Student: The target is Rpo5, a subunit of archaeal DNA-directed RNA polymerase: MAKQKSVIKEHILLPEHVKLTDKEKEAVLKHYGIAQRQLPKIFKNDAAIAELDAKPGDIIKIIRNSPTAGQTIFYRGVTDV

The starting design is an antibody Fv, numbered sequentially along each chain: VH: QVQLQESGPGLVAPSQSLSITCTVSGFSLTDYVVNWVRQPPGKGLEWLGMILVDGETHYNSALKSRLSISKDNSKSQVFLKMNSLHTDDTARYYCARNDFMFMAYWGQGTTLTVSS VL: DIVLTQSPASLSASVGETVTITCRASGNIDGYLAWYQQKQGKSPQLLVYYANQLADGVPSRFSGSGSGTQYSLKINSLQPDDFGSYYCQHNNLQLSTFGGGTKLEIK

Predicted starting complex, target first:
């Protein structure tokens, strides 16, 4: 019982995944000077984005909160391969 | 052909300010992020900060109070200013352009010596 | 802020050997890690980005690996030209940091 709660607690530390709108995608790519194809990939069926109905070419914003590093933001390009 | 070249004063007294210019060619500063990195003699690389395509700046937390990065897109120049110099600021200073969110193109660097 | 710890700080190896350099992050960095080579008197050169992608022109005897907080650079069949210093670097689009470096000396 206590160990299951600890395991669930550890999974709660997993980062938040947000699908960007088309406007946000354009802004992020422009702001950082990158092309969508230059982003590291995430499969459209990844469990972390399963509820987001993501399609190839979408960008996922990943928000990681850490006791030592604070909030960090990552981006991944959605792919079906 | 992508090129970056740093130019600076070479020798500066303590407590004064540093101003270094990075002149770029082969790309537009409206399309690419530029970083500043320094390396004290015989030591490792230290990231100082970056300027994003829209002019937003981010700085090394330990040095933020003394650093200012700006650019002139039309002149293809990025500027590093550092106030209140110490002898510990003696280093080779580099500018570097991102590709794939990492520094793929580097200048040759320019040496700054802070000495009485 | 993320802190990167490289090990070893220095090593010596013979031509033809395989060496591995490690980089540990103070928190999960999701593979947002690069490796740089710096030869004496020269500017750093990007070797690996996104933990395991070789930069253009980098020989395939270099490889990067790792995930989460632990990352490695492996150099197979060490060549005389591989002498120099190696740095890992993390970038989260707001802040960047370098590891302390590893000096590789060829016997």
């Amino acid at each position: 019982m206590a160990k299951q709660k600890s395991v669930i607690k550890e999974h709660i530390l997993l980062p938040e995944h947000v699908k960007l709108t088309d406007k946000e995608k354009e802004a992020v790519l422009k702001h950082y000077g990158i092309a969508q194809r230059q982003l590291p990939k995430i499969f459209k069926n990844d469990a972390a984005i399963a509820e987001l109905d993501a399609k190839p070419g979408d960008i996922i914003k990943i928000i990681r909160n850490s006791p030592t590093a604070g909030q960090t933001i990552f981006y991944r390009g959605v792919t079906d391969v | 052909q992508v090129q970056l070249q740093e130019s600076g004063p070479g020798l500066v007294a303590p407590s004064q300010s540093l101003s270094i210019t990075c002149t770029v060619s082969g790309f537009s500063l409206t399309d690419y992020v530029v970083n500043w990195v320094r390396q004290p003699p015989g030591k490792g690389l230290e990231w100082l900060g970056m300027i994003l395509v829209d002019g937003e700046t981010h700085y090394n937390s330990a040095l933020k109070s003394r650093l200012s990065i700006s650019k002139d897109n039309s002149k293809s120049q990025v500027f590093l200013k550092m106030n209140s110099l110490h002898t510990d600021d003696t280093a080779r200073y580099y500018c570097a352009r991102n590709d794939f969110m990492f520094m793929a193109y580097w200048g040759q660097g320019t040496t700054l010596t802070v000495s009485s | 802020d993320i802190v990167l710890t490289q090990s070893p700080a220095s090593l010596s190896a013979s031509v033809g050997e395989t060496v591995t350099i490690t980089c540990r992050a103070s928190g999960n960095i999701d593979g947002y890690l690069a490796w740089y080579q710096q030869k004496q008197g020269k500017s750093p050169q990007l070797l690996v980005y996104y933990a395991n992608q070789l930069a253009d022109g980098v020989p395939s005897r270099f490889s990067g690996s790792g995930s989460g907080t632990q990352y490695s650079l492996k150099i197979n069949s060490l060549q005389p030209d591989d002498f120099g210093s190696y740095y890992c670097q993390h970038n989260n689009l707001q802040l960047s940091t370098f590891g302390g470096g590893t000096k590789l000396e060829i016997k």

How does it sit?

Tutor: The model finds no reliable placement for it. All structures and binding effects here are inferred by computation, not observed. Each design is compared with the best so far, the incumbent.

Student: What about heavy-chain Leu52→Tyr + Asp54→Tyr with light-chain Ile29→Val + Asn92→Phe?

Tutor: The old residues have no dependable contacts to compare. This design is less likely to bind, by the model. It still has no settled placement, so contacts cannot explain why.

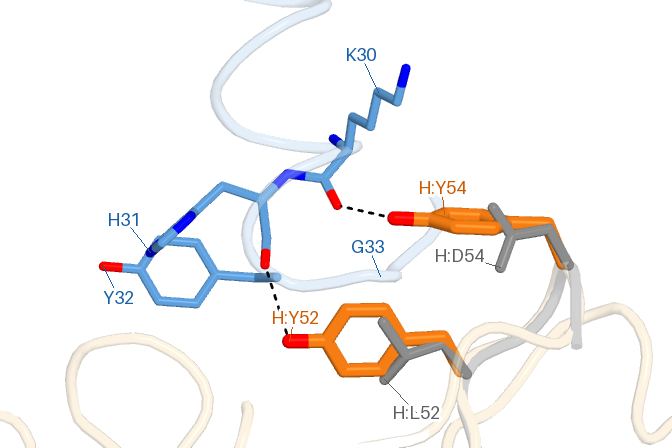
Heavy-chain Leu52→Tyr + Asp54→Tyr near target His31 and Tyr32, the old binder overlaid on the new pose, with old side chains gray, new ones orange and target residues blue. Each close-up shows one of several predicted models, with close polar atoms joined by dashes; a bond that most other predictions lack is treated as absent in the text.

Student: And heavy-chain Val53→Thr + light-chain Asp30→Glu?

Tutor: Again, the old contacts are unknown. The model finds this design far more likely to bind, and it becomes the incumbent. Heavy-chain Thr53 hydrogen-bonds to the backbone of target Lys30 and His31. Light-chain Glu30 forms salt bridges with target Arg64 and Arg76, rests against Phe74 and makes a backbone hydrogen bond to Arg76. Threonine's hydroxyl and glutamate's longer reach plausibly help, though their effects cannot be separated.

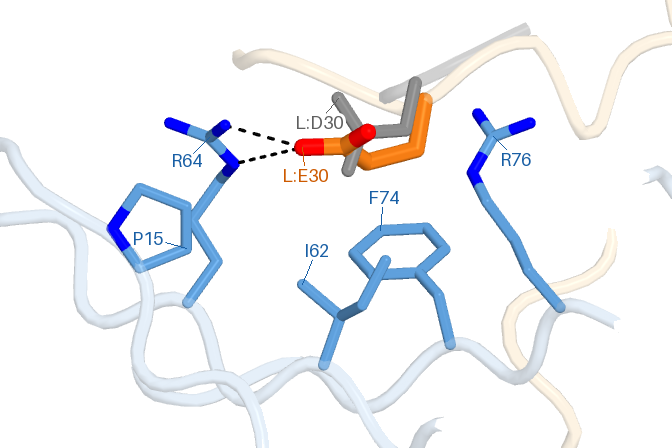
Light-chain Asp30→Glu with target Arg64, Phe74 and Arg76.

Student: What happens with heavy-chain Val33→Pro + Thr53→Val + Asp99→Gly and light-chain Glu30→Asp?

Tutor: Heavy-chain Val33 lies against target Tyr32 and Asp99 hydrogen-bonds to target Gln38; the others make the contacts just described. Predicted binding becomes far less likely. Pro33 keeps the packing, but Val53 and Gly99 lose the hydrogen bonds, and Asp30 bridges only to target Arg64. These polar losses may add up.

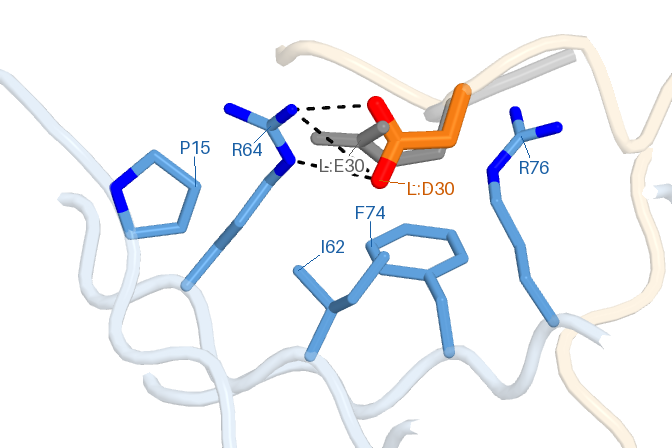
Light-chain Glu30→Asp beside target Arg64, Phe74 and Arg76.

Student: How about heavy-chain Thr53→Ile + Asp54→Leu + Met101→Phe with light-chain Tyr32→Phe?

Tutor: Heavy-chain Asp54, like Thr53, hydrogen-bonds to target His31, and Met101 touches target Ile34. Light-chain Tyr32 packs against target Pro40 and Phe74 and bonds to the Tyr75 backbone. The design is far less likely to bind, by the model, and its placement becomes uncertain. Stripping hydrogen-bonding groups from both chains is a plausible cause.

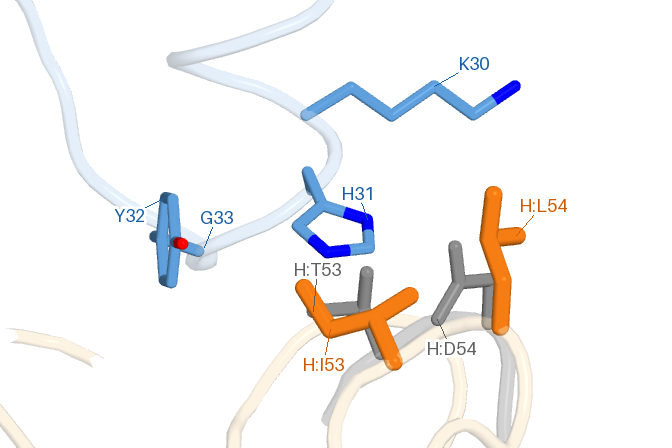
Heavy-chain Thr53→Ile + Asp54→Leu near target Lys30 and His31.

Student: Next, heavy-chain Asp31→Asn + Glu56→Ser with light-chain Asn92→Lys + Leu93→Phe?

Tutor: Heavy-chain Asp31 grazes target Gly33, and Glu56 leans on target His31. Light-chain Asn92 brushes target Thr72 and Ile73, while Leu93 sits against target Tyr32 and Tyr75. By the model, binding is far less likely. Ser56 nearly loses its contact, yet Asn31 bonds to target Lys30, Lys92 packs against target Thr72 and Phe93 adds target Phe74. The contacts do not explain so large a drop.

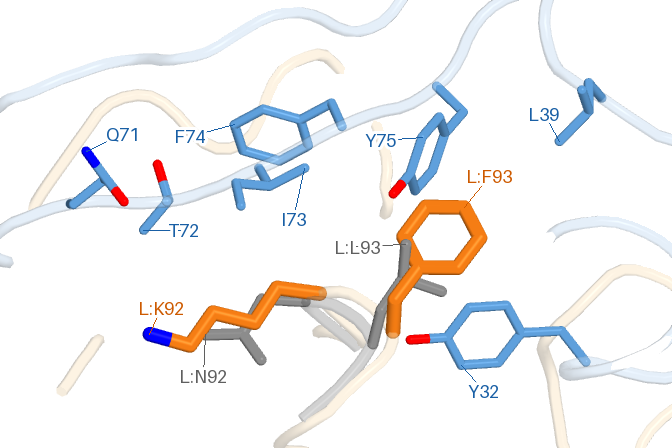
Light-chain Leu93→Phe + Asn92→Lys with target Tyr32, Thr72, Phe74 and Tyr75.

Student: What of heavy-chain Leu52→Trp + Thr53→Leu with light-chain Asn28→Gln + His90→Ile?

Tutor: Beside Thr53's hydrogen bonds, heavy-chain Leu52 contacts target His31 and Tyr32. Light-chain Asn28 meets target Arg64, and His90 skims target Phe74. The model rates this far less likely to bind and cannot place it reliably. Tryptophan may crowd the target helix while leucine removes a useful hydroxyl.

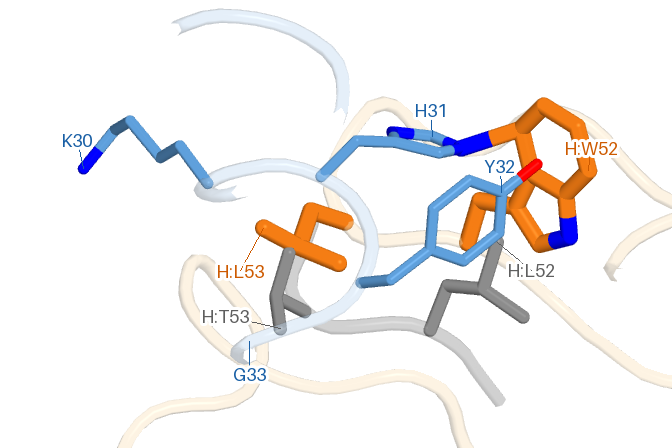
Heavy-chain Thr53→Leu + Leu52→Trp near target Lys30, His31 and Tyr32.

Student: And heavy-chain Asp31→Glu with light-chain Glu30→Asp + Tyr32→Ile + Tyr50→Thr?

Tutor: Heavy-chain Asp31 is peripheral. Light-chain Glu30 pairs with the target arginines, Tyr32 covers target Pro40 and Phe74, and Tyr50 bonds to the target Gln38 backbone while touching Leu39 and Pro40. This comes out far less likely to bind in the model, with no clear pose. Losing the rings around target Pro40 may compound the shortened acid.

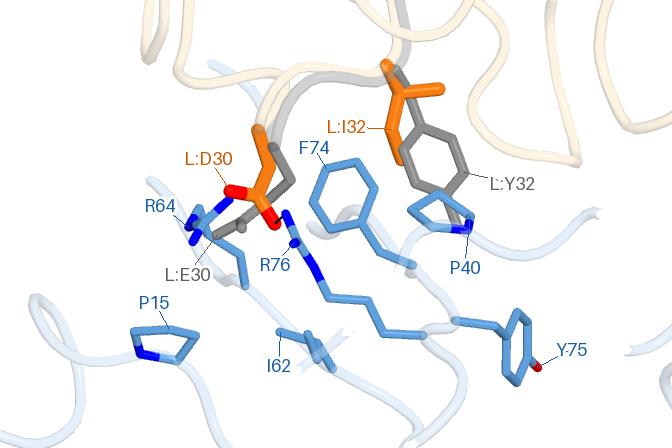
Light-chain Glu30→Asp + Tyr32→Ile with target Pro40, Arg64, Phe74 and Arg76.

Student: How does heavy-chain Asp31→Glu + Thr53→Met with light-chain Asn28→Leu + Tyr50→Trp fare?

Tutor: In that order, the old residues meet target Gly33, the Lys30 and His31 backbone, Arg64, and Gln38 through Pro40. The computed result is a design less likely to bind. Light-chain Trp50 keeps the backbone bond and extends to target Lys41, but heavy-chain Met53 trades hydrogen bonds for packing against target Gly33, and heavy-chain Val33 leaves target Tyr32. Those losses may outweigh the broader ring.

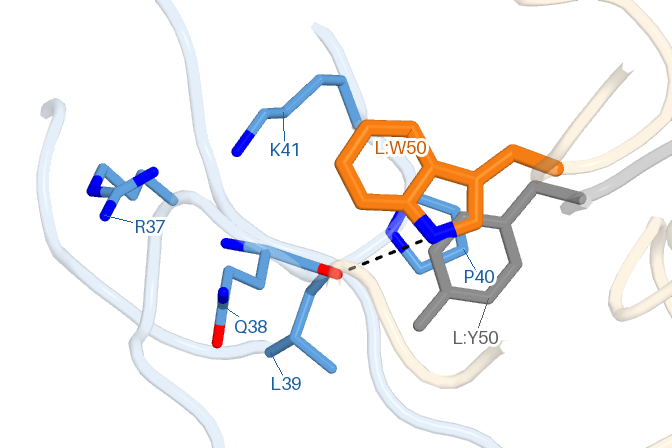
Light-chain Tyr50→Trp beside target Gln38, Leu39, Pro40 and Lys41.

Student: What about heavy-chain Leu52→Pro + Thr53→Val + Asp99→Gly with light-chain Glu30→Asp?

Tutor: These heavy-chain residues hold target Lys30 through Tyr32 and Gln38, and light-chain Glu30 holds the arginines. Binding is far less likely, by the model. Pro52 loses target Tyr32, Gly99 loses target Gln38, and Asp30 loses the salt bridge to target Arg76. Val53 bonds to target His31 through its own backbone, and some packing appears elsewhere, apparently without compensating.

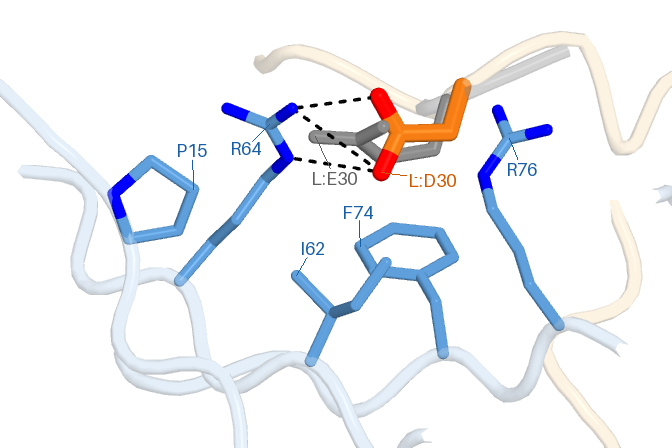
Light-chain Glu30→Asp among target Ile62, Arg64, Phe74 and Arg76.

Student: And heavy-chain Leu52→Ile with light-chain Glu30→Arg + Tyr32→Gln + Asn92→Ile?

Tutor: Heavy-chain Leu52 rests on the target helix. Light-chain Glu30 and Tyr32 share target Phe74 near the arginines, and Asn92 is marginal. The prediction is far less likely binding, without a stable placement. An arginine facing target arginines would probably be repelled, and the missing ring may also matter.

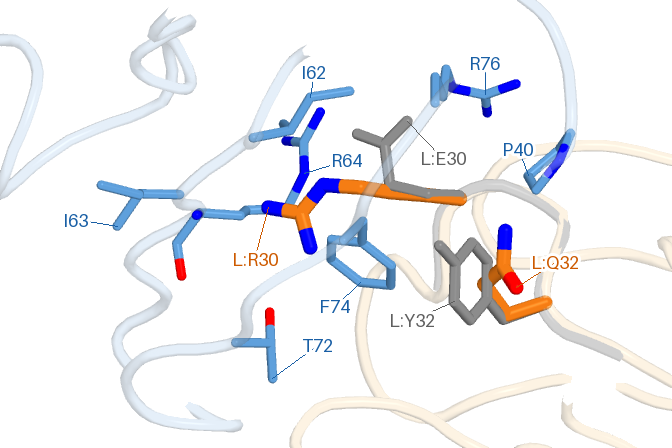
Light-chain Glu30→Arg + Tyr32→Gln, overlaid on the incumbent's pose, with target Pro40, Arg64, Phe74 and Arg76.

Student: What follows from heavy-chain Asp54→Tyr + Met101→Ile with light-chain Ile29→Trp + Tyr50→Ser?

Tutor: Their target partners are, respectively, His31, Ile34, Phe74 (faintly), and Gln38 through Pro40. The model judges the design far less likely to bind and leaves its position unresolved. Serine probably cannot replace the ring's packing, and tryptophan could distort the loop carrying light-chain Glu30.

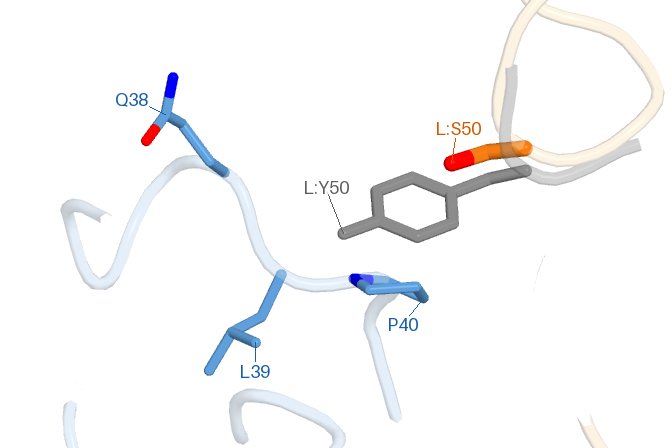
Light-chain Tyr50→Ser with target Gln38, Leu39 and Pro40.

Student: How about heavy-chain Asp31→Pro with light-chain Glu30→Gly + Tyr50→Phe + Asn92→His?

Tutor: Heavy-chain Asp31 and light-chain Asn92 hardly reach the target, whereas Glu30 supplies salt bridges and Tyr50 the bond to target Gln38. This one is less likely to bind, by the model. Gly30 loses the bridges and Phe50 retains only target Pro40, which probably outweighs His92 settling against target Thr72. The drop is smaller than in the designs reverting to Asp30, suggesting their other mutations matter too.

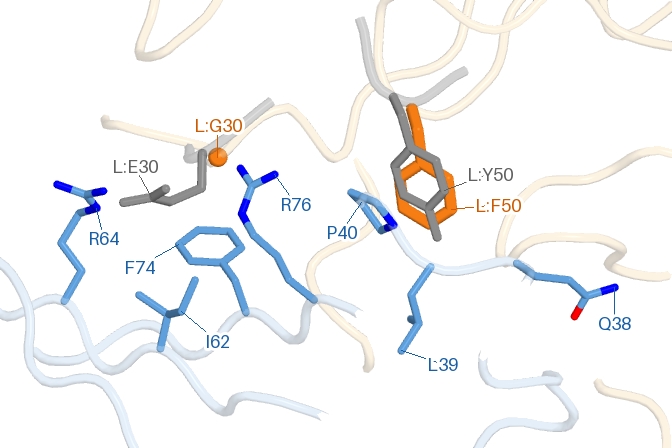
Light-chain Glu30→Gly + Tyr50→Phe with target Gln38, Pro40, Arg64 and Arg76.

Student: And heavy-chain Asp99→Gly with light-chain Asn28→Thr + Gly31→Asp + Ala51→Gly?

Tutor: Heavy-chain Asp99 bonds to target Gln38 and light-chain Asn28 touches target Arg64; Gly31 and Ala51 have no lasting contact. The model finds this more likely to bind, making it the incumbent. Light-chain Asp31 gains a salt bridge to target Arg76, Thr28 keeps its packing, and Glu30 now touches target Ile62. The added charge pairing may help, though it is not isolated. Gly99 loses its bond, so that contact appears dispensable here.

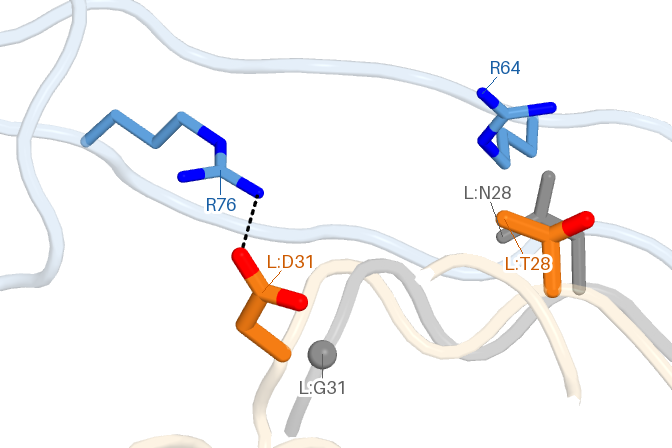
Light-chain Asn28→Thr + Gly31→Asp beside target Arg64 and Arg76.

Student: What about heavy-chain Asp31→Asn + Phe100→Gly with light-chain Asp31→Thr + Tyr50→His?

Tutor: Heavy-chain Asp31 grazes target Gly33, and Phe100 lies against target Gln38. Light-chain Asp31 has that salt bridge, and Tyr50 covers target Gln38 through Pro40. Binding is more likely, by the model, and this becomes the incumbent. Light-chain Thr31 hydrogen-bonds to target Arg76, while His50 preserves the backbone bond and the packing against target Leu39 and Pro40. Heavy-chain Gly100 makes only faint contact, and Met101 leaves target Ile34, so the contacts do not readily explain the gain.

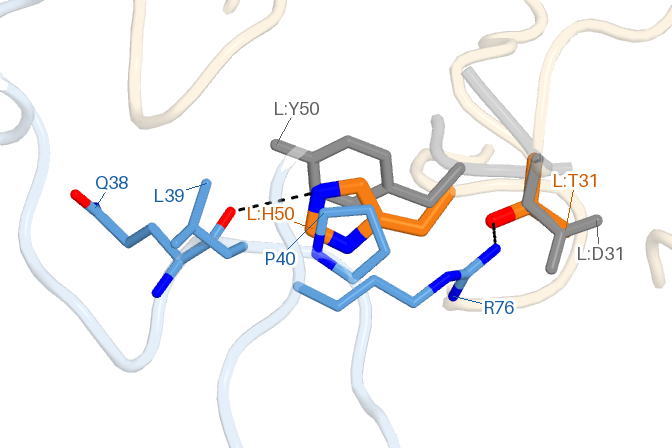
Light-chain Tyr50→His + Asp31→Thr with target Gln38, Leu39, Pro40 and Arg76.

Student: And light-chain Thr28→Gln + Glu30→Arg + Thr31→Ser + Tyr32→Asn?

Tutor: Thr28 only brushes the target, but the others together engage target Pro40, Arg64, and Phe74 through Arg76. The model makes this far less likely to bind, with no trustworthy pose. Charge reversal and ring loss again come together, and either could be responsible.

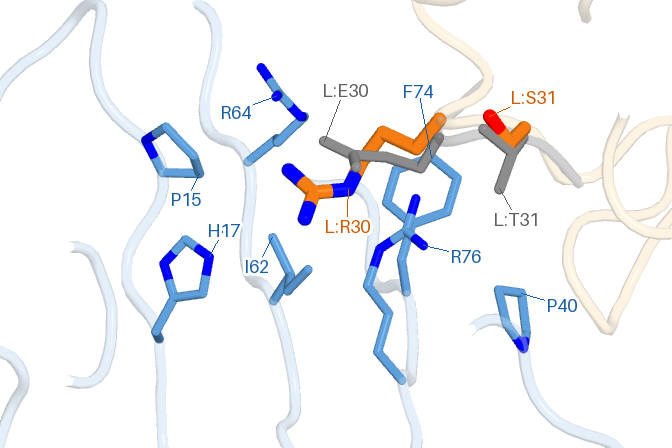
Light-chain Glu30→Arg + Thr31→Ser, overlaid on the incumbent's pose, near target Arg64, Phe74 and Arg76.

Student: What does heavy-chain Val33→Trp + light-chain Leu93→Trp do?

Tutor: Both old residues touch target Tyr32, and Leu93 also meets target Tyr75. Modelled binding becomes far less likely, and the placement is uncertain. Tryptophan may be too bulky at one or both sites.

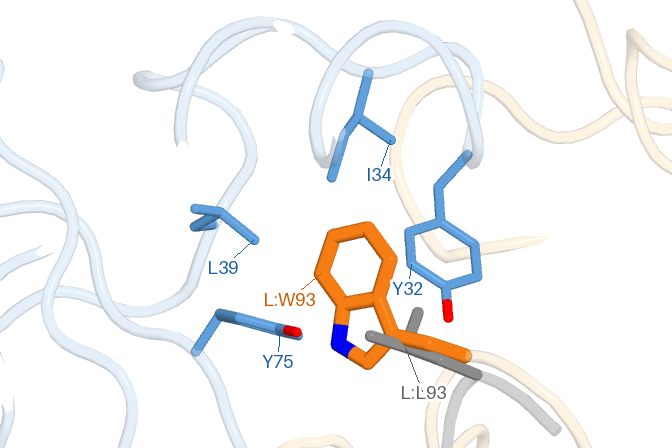
Light-chain Leu93→Trp, overlaid on the incumbent's pose, with target Tyr32, Ile34, Leu39 and Tyr75.

Student: And heavy-chain Glu56→Asp + light-chain Ile29→Asn?

Tutor: Glu56 leans on target His31, and Ile29 just skims target Phe74. The design is less likely to bind, by the model. Asp56 keeps its contact and heavy-chain Met101 regains target Ile34, but light-chain Glu30 lets go of target Arg76, and light-chain Gln94 loses a hydrogen bond to target Tyr32. Ile29 may support its loop in a way that polar asparagine cannot.

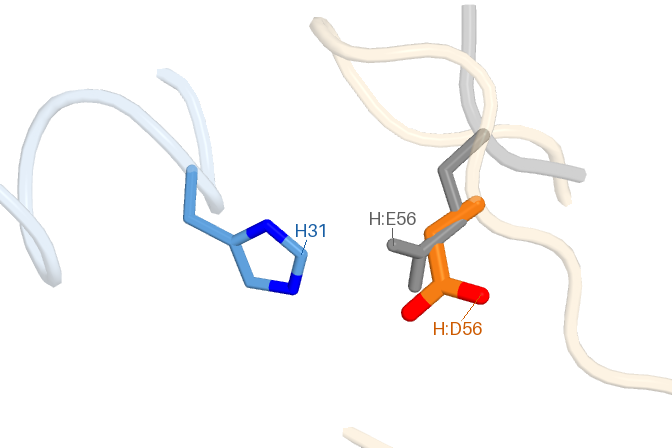
Heavy-chain Glu56→Asp beside target His31.

Student: Which design is best overall?

Tutor: The incumbent, carrying heavy-chain Asp31→Asn + Val53→Thr + Asp99→Gly + Phe100→Gly and light-chain Asn28→Thr + Asp30→Glu + Gly31→Thr + Tyr50→His + Ala51→Gly. The model places it confidently and finds it far more likely to bind than the start.

Its sequence is: VH: QVQLQESGPGLVAPSQSLSITCTVSGFSLTNYVVNWVRQPPGKGLEWLGMILTDGETHYNSALKSRLSISKDNSKSQVFLKMNSLHTDDTARYYCARNGGMFMAYWGQGTTLTVSS VL: DIVLTQSPASLSASVGETVTITCRASGTIETYLAWYQQKQGKSPQLLVYHGNQLADGVPSRFSGSGSGTQYSLKINSLQPDDFGSYYCQHNNLQLSTFGGGTKLEIK

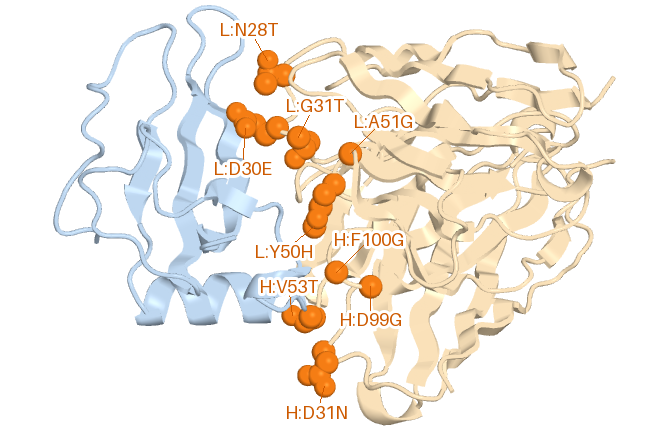
The final complex, with the target pale blue, the binder pale orange and side chains that differ from the start as orange spheres.

Student: So what does this target want from a binder?

Tutor: On the light chain, the predictions favor glutamate at 30 to span target Arg64 and Arg76, with a polar partner for Arg76 at 31. They favor rings that also hydrogen-bond, Tyr32 and histidine or tyrosine at 50, around target Pro40, with Leu93 and Gln94 meeting target Tyr32.

On the heavy chain, they favor small, polar Thr53 and Asp54 bonding around target His31, with Glu56 alongside and modest hydrophobic residues, Val33 and Leu52, against target Tyr32.

They disfavor shortening or reversing the charge of light-chain Glu30, removing those rings, making heavy-chain 53 hydrophobic, and crowding target Tyr32 with large aromatics. Because the mutations come in groups, each preference remains an inference.